# Mutating a nanobody against an Actinomycetes RelE/ParE family type II toxin

Target toxin: MSDQSYRIEVSGSAMRALSRLPEKMADAVLRFLDGPLTENPMRVTKPLGAELDSMRSGYVGIAYRVLVRIDEDKRVVQVMRIAHRADAYRPF

Starting nanobody: EVQLAESGGGLVEPGGSLRLSCAASGRNVSRYTLGWGRQAPGKQRELVATILKNGFEIYVDSVKGRFTISRDNAKNTVYLQMNSLKPEDTAVYYCNALNPSGRGLPGFSWGQGTQVTVSS

A model of the two together, with the target as the first chain:
Amino acid sequence: MSDQSYRIEVSGSAMRALSRLPEKMADAVLRFLDGPLTENPMRVTKPLGAELDSMRSGYVGIAYRVLVRIDEDKRVVQVMRIAHRADAYRPF
Amino acid sequence: EVQLAESGGGLVEPGGSLRLSCAASGRNVSRYTLGWGRQAPGKQRELVATILKNGFEIYVDSVKGRFTISRDNAKNTVYLQMNSLKPEDTAVYYCNALNPSGRGLPGFSWGQGTQVTVSS
Repeated sequence: MSDQSYRIEVSGSAMRALSRLPEKMADAVLRFLDGPLTENPMRVTKPLGAELDSMRSGYVGIAYRVLVRIDEDKRVVQVMRIAHRADAYRPF
Repeated sequence: EVQLAESGGGLVEPGGSLRLSCAASGRNVSRYTLGWGRQAPGKQRELVATILKNGFEIYVDSVKGRFTISRDNAKNTVYLQMNSLKPEDTAVYYCNALNPSGRGLPGFSWGQGTQVTVSS
């Protein structure tokens, strides 16, 4: 019966990326952030490795990725990057 | 489905302030991710500010620190407080609500828009 949701924080760079997306993609990203990601971020993201091993990736459609860092204790999801899959996994 | 009506636009000098209002009907705004977009002449509409269902506020860099989005559930209304206005803020401002998925609705419902003109 837990209805405890996560708080979503969005980095400045991720917000800039969001603001540049076509409306349809911005819609899809916001829908992901405000639904599945708040409700169960671990279920809807996949762990990353190497330089990104502190992060997880969520998929928005075929082409876009949302990179996050999850603090389970504070129940906060930090959205660090929103990018096309071709560029999403570059080092920070 | 939610219906949105903007008001509060107008002509203002640089450095001035305006408060836009967006009255919602048909649905309770507390159930929605809500926001404001704007469309300047010759440009595509861009998102400006968003307030998530959990209350987290998101702003584009160009307005961060100057604009504040807020929600008043009792009045079923969303606001955009715009301070330190610049000529670059001139646009038609539209309120939006992110519709629930799986209901056959478009992603966003948009209002009709309200004109904001910042000119000396």

All structures and binding effects here are model predictions, and none was measured in an experiment.

## 1. S101N

With S101N introduced, the binder's predicted affinity held steady. In CDR3, binder S101 (numbering is sequential along each chain) had packed against target R31, which asparagine only grazed. That contact seemed to matter little. The starting design remained the parent, the best design so far.

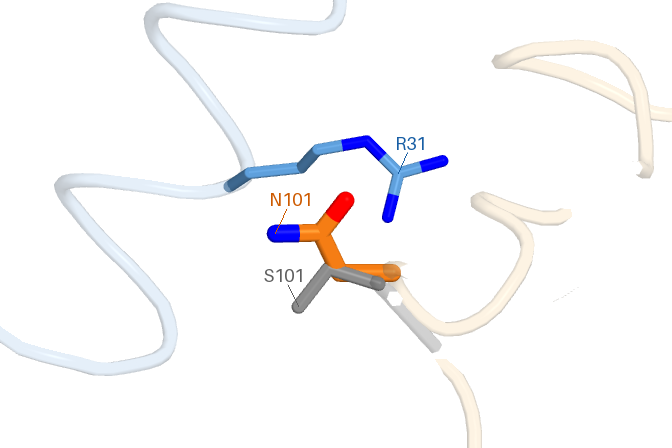
S101N beside target R31, with the old side chain gray, the new one orange and target residues blue. Dashes in these pictures mark polar contacts in a single prediction; the text counts only contacts that most of the models share.

## 2. F56D and I58L

With F56D and I58L in CDR2, predicted affinity rose sharply. Binder F56 had rested against I8 and E9 on a target strand. Aspartate instead formed a salt bridge with target R7 and a hydrogen bond to the I8 backbone, while L58 kept isoleucine's contacts with target V10 and M15. The new polar bonds were the likeliest explanation, though neither mutation was tested alone. This variant became the parent.

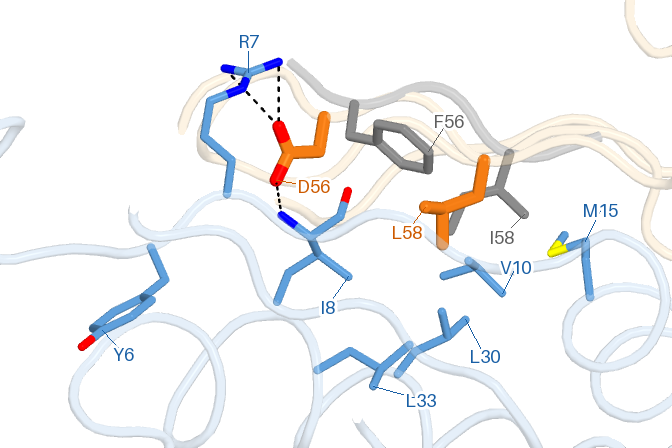
F56D and I58L with target R7, I8, V10 and M15.

## 3. D56N and L98H

With D56N and L98H, the model suggested that the binder might well bind far less avidly. Neutral N56 lay against target I8 but lost both the backbone hydrogen bond and the R7 salt bridge. In CDR3, H98 kept leucine's contacts with target D27 and L30 but not R31. Either loss could have contributed, and the parent stayed.

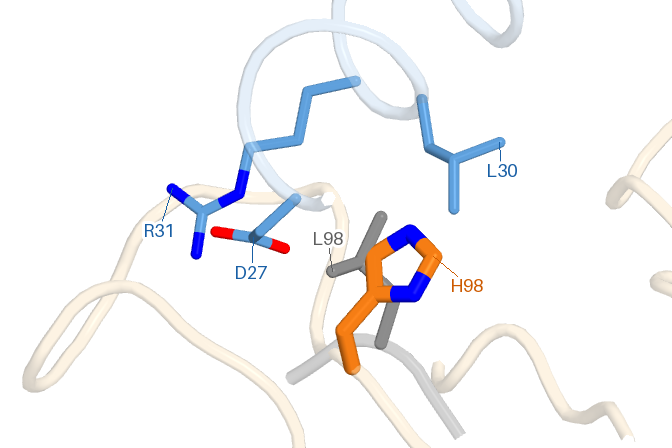
L98H with target D27, L30 and R31.

## 4. N54I and Y59F

Relative to the parent, N54I and Y59F weakened the predicted interaction. In CDR2, N54 had only skirted the target, whereas I54 packed on target T38 and made a backbone hydrogen bond to R7. Binder position 59 brushed target M15 with either ring. The contacts did not explain the decline, and both mutations were dropped.

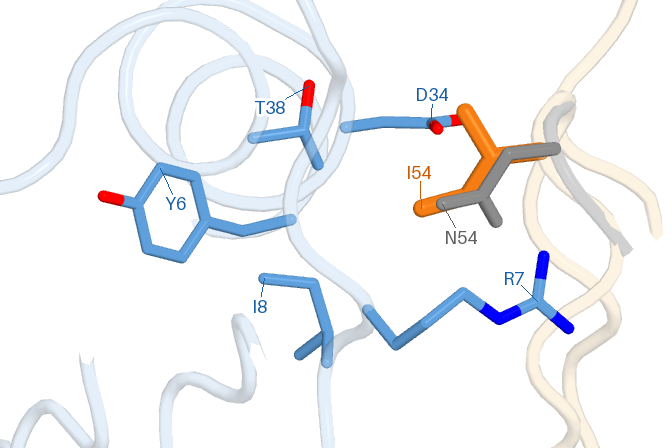
N54I near target Y6, R7 and T38.

## 5. L58W

With L58W introduced, computed affinity fell steeply. Tryptophan kept leucine's contacts with target V10 and M15, reached I8, L18, L30 and L33, and hydrogen-bonded to the I8 backbone. However, binder R45 lost its salt bridge to target E23, and binder K53 its backbone hydrogen bond to target D34. The bulky ring probably shifted the binder at the expense of these distant bonds. Leucine stayed.

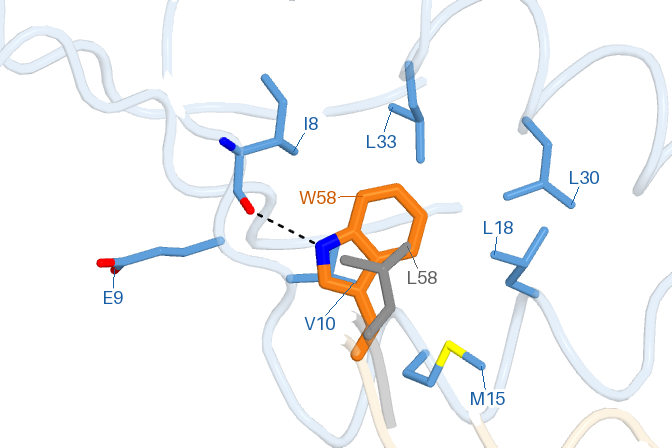
L58W among target I8, V10, M15, L18, L30 and L33.

## 6. T50W

With T50W, predicted affinity dropped. Threonine in CDR2 had only lightly touched target M15 and L30, and tryptophan packed against L30. The contacts offered no clear cause, although so large a ring may have been hard to accommodate. The parent was kept.

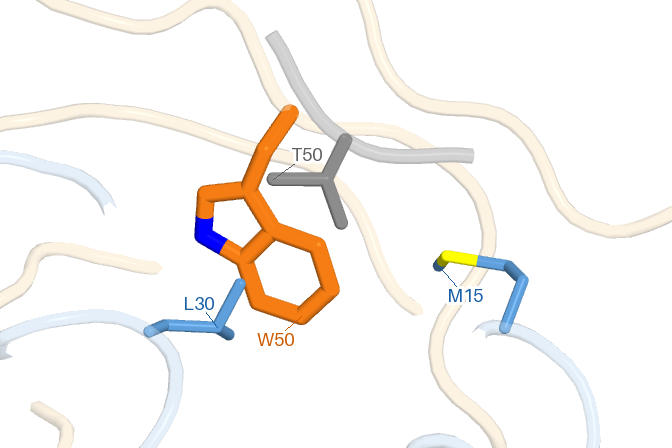
T50W near target M15 and L30.

## 7. R31D and K53R

With R31D and K53R, the model indicated that the binder might well bind more avidly. Binder position 31, in CDR1, had no stable target contact before or after. In CDR2, R53 kept lysine's packing and backbone hydrogen bond with target D34, adding a salt bridge and a hydrogen bond to that residue's backbone. Binder V60 also gained contact with target R16.

Arginine's guanidinium pairs well with a carboxylate, which could explain the gain, but R31D might have helped through overall charge. Both were carried forward.

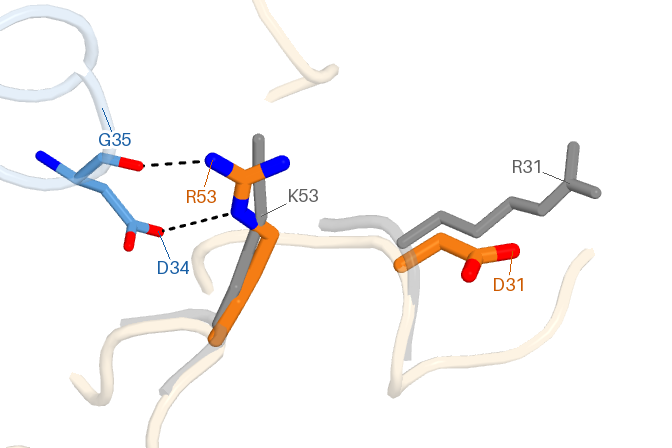
K53R and R31D, with target D34 and G35.

## 8. L52F and D56Q

Compared with the new parent, L52F and D56Q made the modelled interaction weaker. In CDR2, F52 added target L33 to leucine's contacts with I8 and D34. Q56 retained contact with target R7 and the I8 backbone hydrogen bond, but gave up the negative charge and the packing on I8. Binder T33 gained packing on target D34, while V60 lost target R16. Lost charge or extra bulk could have been responsible, and neither mutation was kept.

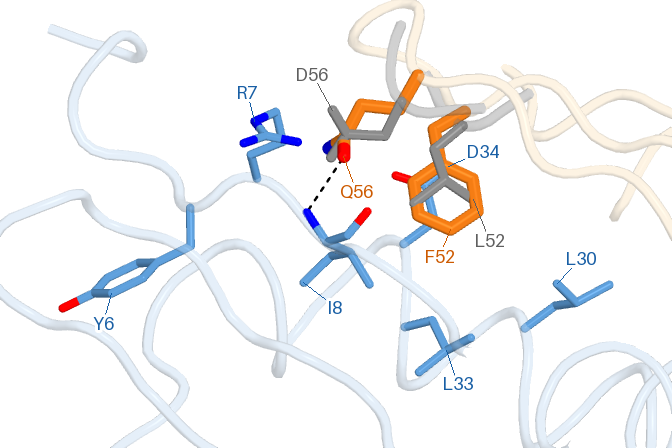
D56Q and L52F with target R7, I8, L33 and D34.

## 9. T50M and F108Y

With T50M and F108Y introduced, expected affinity fell a long way. Binder M50, like threonine, hardly reached the target. In CDR3, F108 had lain along target E23, A26, D27 and L30, but tyrosine kept only E23, and binder V60 lost target R16. The added hydroxyl may have fitted poorly against this helix, though T50M could have shared the blame. The parent stood.

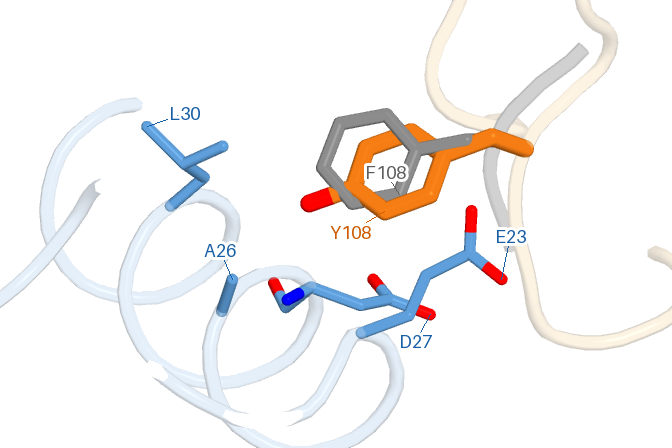
F108Y with target E23, A26, D27 and L30.

## 10. L98P

With L98P, computed affinity declined. Leucine had packed against target D27, L30 and R31, whereas proline merely grazed D27 and R31. New contacts from binder T33 and T50 to target L30, and from binder P106 to target K24, apparently did not compensate. Proline's short reach and rigid backbone were plausible causes, and L98 stayed.

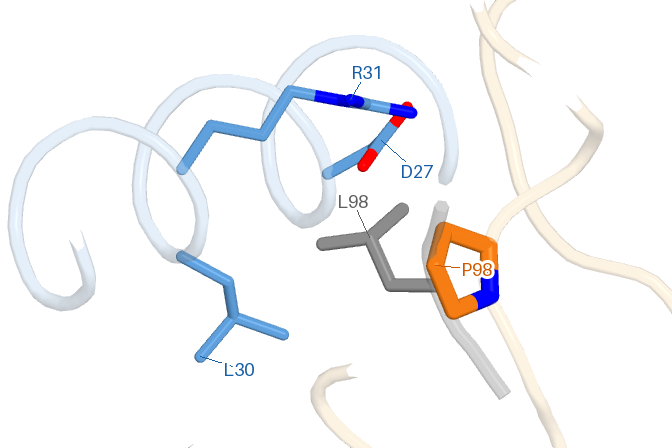
L98P with target D27, L30 and R31.

## 11. D56A and F108L

With D56A and F108L, the prediction was that the binder might well bind much less avidly. Alanine lost target R7 and the I8 backbone hydrogen bond, scarcely touching I8. Leucine gave up phenylalanine's broad contact with the helix and only brushed target L30. Binder V60 also lost target R16. Shrinking both side chains probably stripped two separate footholds, so the parent was retained.

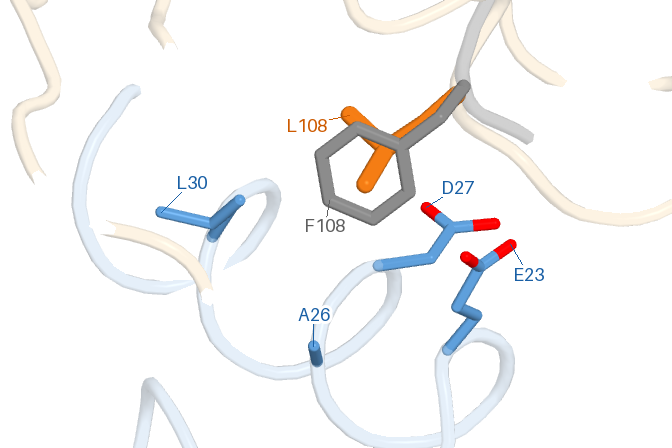
F108L with target E23, A26, D27 and L30.

## 12. L52T and N54R

Against the parent, L52T and N54R weakened predicted binding. Binder T52 still touched target D34 but no longer I8, suggesting that a small polar residue covered this hydrophobic spot poorly. R54 made only glancing contacts near the target's N-terminus, where its charge may also have sat badly beside R7. Both were discarded.

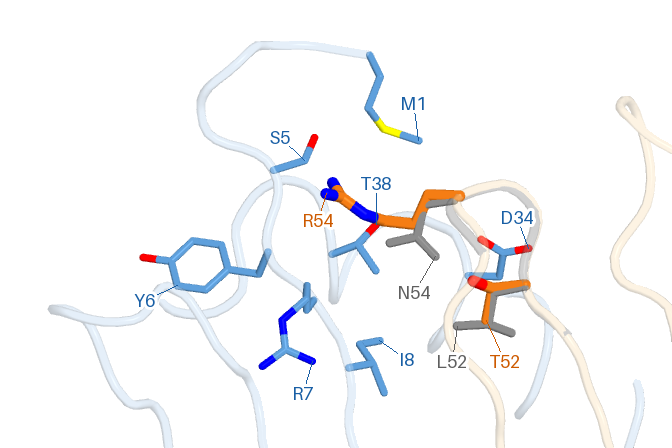
N54R and L52T with target Y6, R7, I8 and D34.

## 13. T33I

With T33I introduced, predicted affinity rose. In CDR1, threonine had hydrogen-bonded to target D34. Isoleucine instead packed against target L30, R31 and D34, and binder L52 gained contact with target L33. Better nonpolar packing on the helix apparently outweighed that lost bond and other losses: binder R53's hydrogen bond to the target D34 backbone, N99's backbone bond to target R31, and V60's contact with target R16. This variant became the parent.

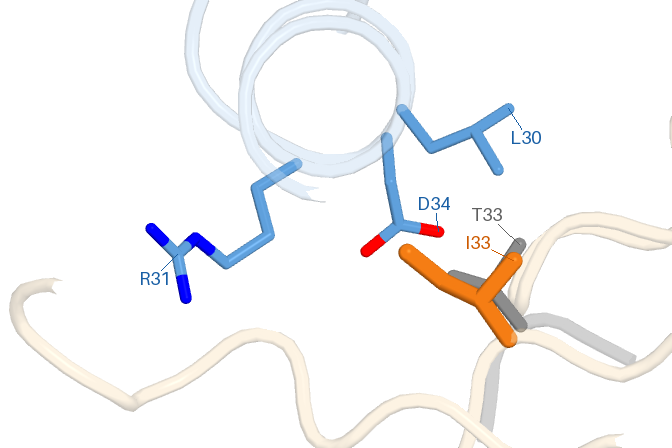
T33I with target L30, R31 and D34.

## 14. R53N and G102D

With R53N and G102D, modelled affinity dropped sharply. Binder N53 kept the backbone hydrogen bond to target D34 but lost the salt bridge and packing. In CDR3, G102 had grazed target R31, and aspartate found no stable partner. Binder N99 regained its bond to target R31, but I33 lost R31 and L52 lost target L33. The missing salt bridge was the obvious suspect, though replacing a flexible glycine might also have hurt. The parent stayed.

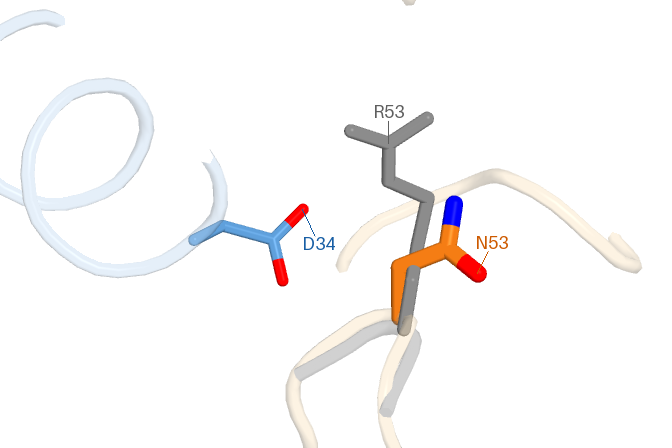
R53N beside target D34.

## 15. L58Y and G104S

With L58Y and G104S, the model suggested that the binder might well bind less avidly. Tyrosine kept target V10 and M15, added I8 and E9, and hydrogen-bonded to the I8 backbone, but binder I33 lost target R31. CDR3 position 104 had no lasting contact either way. As with tryptophan, a large ring at 58 seemed to disturb contacts elsewhere, although G104S was not ruled out. Neither was kept.

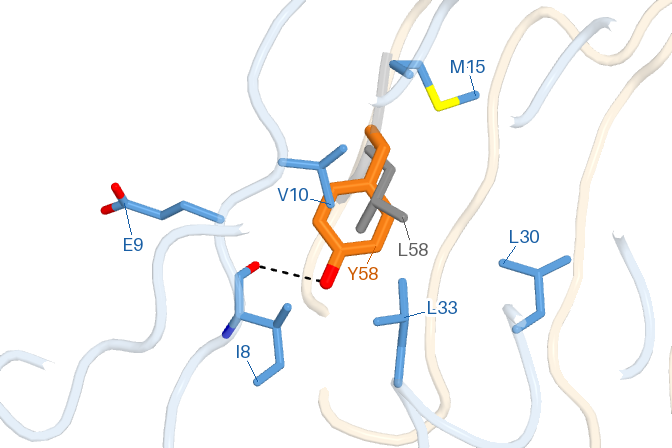
L58Y with target I8, E9, V10 and M15.

## 16. D56L

Relative to the parent, D56L made the predicted interaction much weaker. Leucine packed on target I8 but lost R7 and the backbone hydrogen bond. Binder L52 also lost target I8, while T50 gained target L30. This single mutation suggested that the strand edge needed aspartate's polar end, which a hydrophobe of similar size could not replace. D56 stayed.

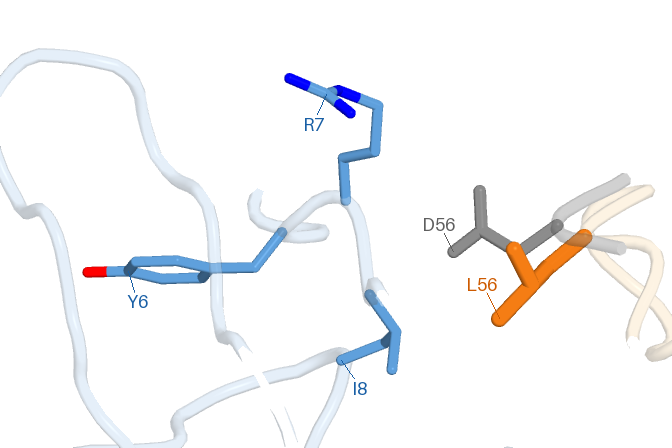
D56L with target Y6, R7 and I8.

## What this target wants from a binder

The best design was variant 13, carrying R31D, T33I, K53R, F56D and I58L, and it was predicted to bind far better than the start.

Final nanobody: EVQLAESGGGLVEPGGSLRLSCAASGRNVSDYILGWGRQAPGKQRELVATILRNGDELYVDSVKGRFTISRDNAKNTVYLQMNSLKPEDTAVYYCNALNPSGRGLPGFSWGQGTQVTVSS

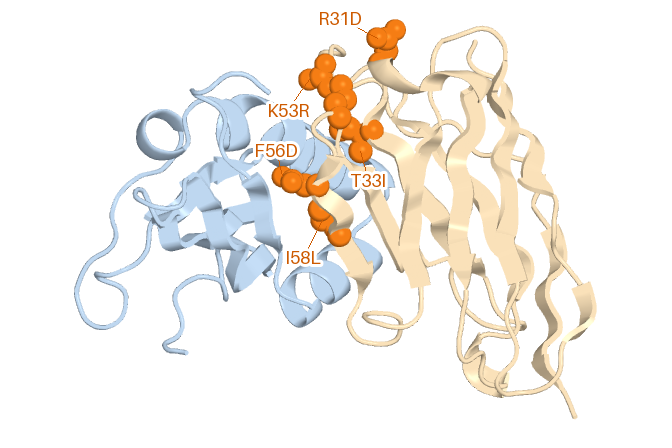
The final complex, with the target pale blue, the binder pale orange and side chains that differ from the start as orange spheres.

The predictions favored two charged binder anchors: aspartate at 56, beside target R7 and bonded to the I8 backbone, and arginine at 53, paired with target D34. Binder framework residues R45 and W110 held target E23, though neither was mutated.

Around these, the predictions favored well-fitted hydrophobes. Binder I33 and L98 covered the helix near target L30, and F108 lay along it from E23 to L30. Binder L52 bridged target I8, L33 and D34, while L58 sat on target V10 and M15.

The predictions argued against neutral residues at binder position 56, large rings at 50 or 58, and proline at 98. Replacing L52, R53 or F108 also fared badly, though only ever alongside a second mutation. Extra contacts did not reliably help, especially when existing ones were lost elsewhere.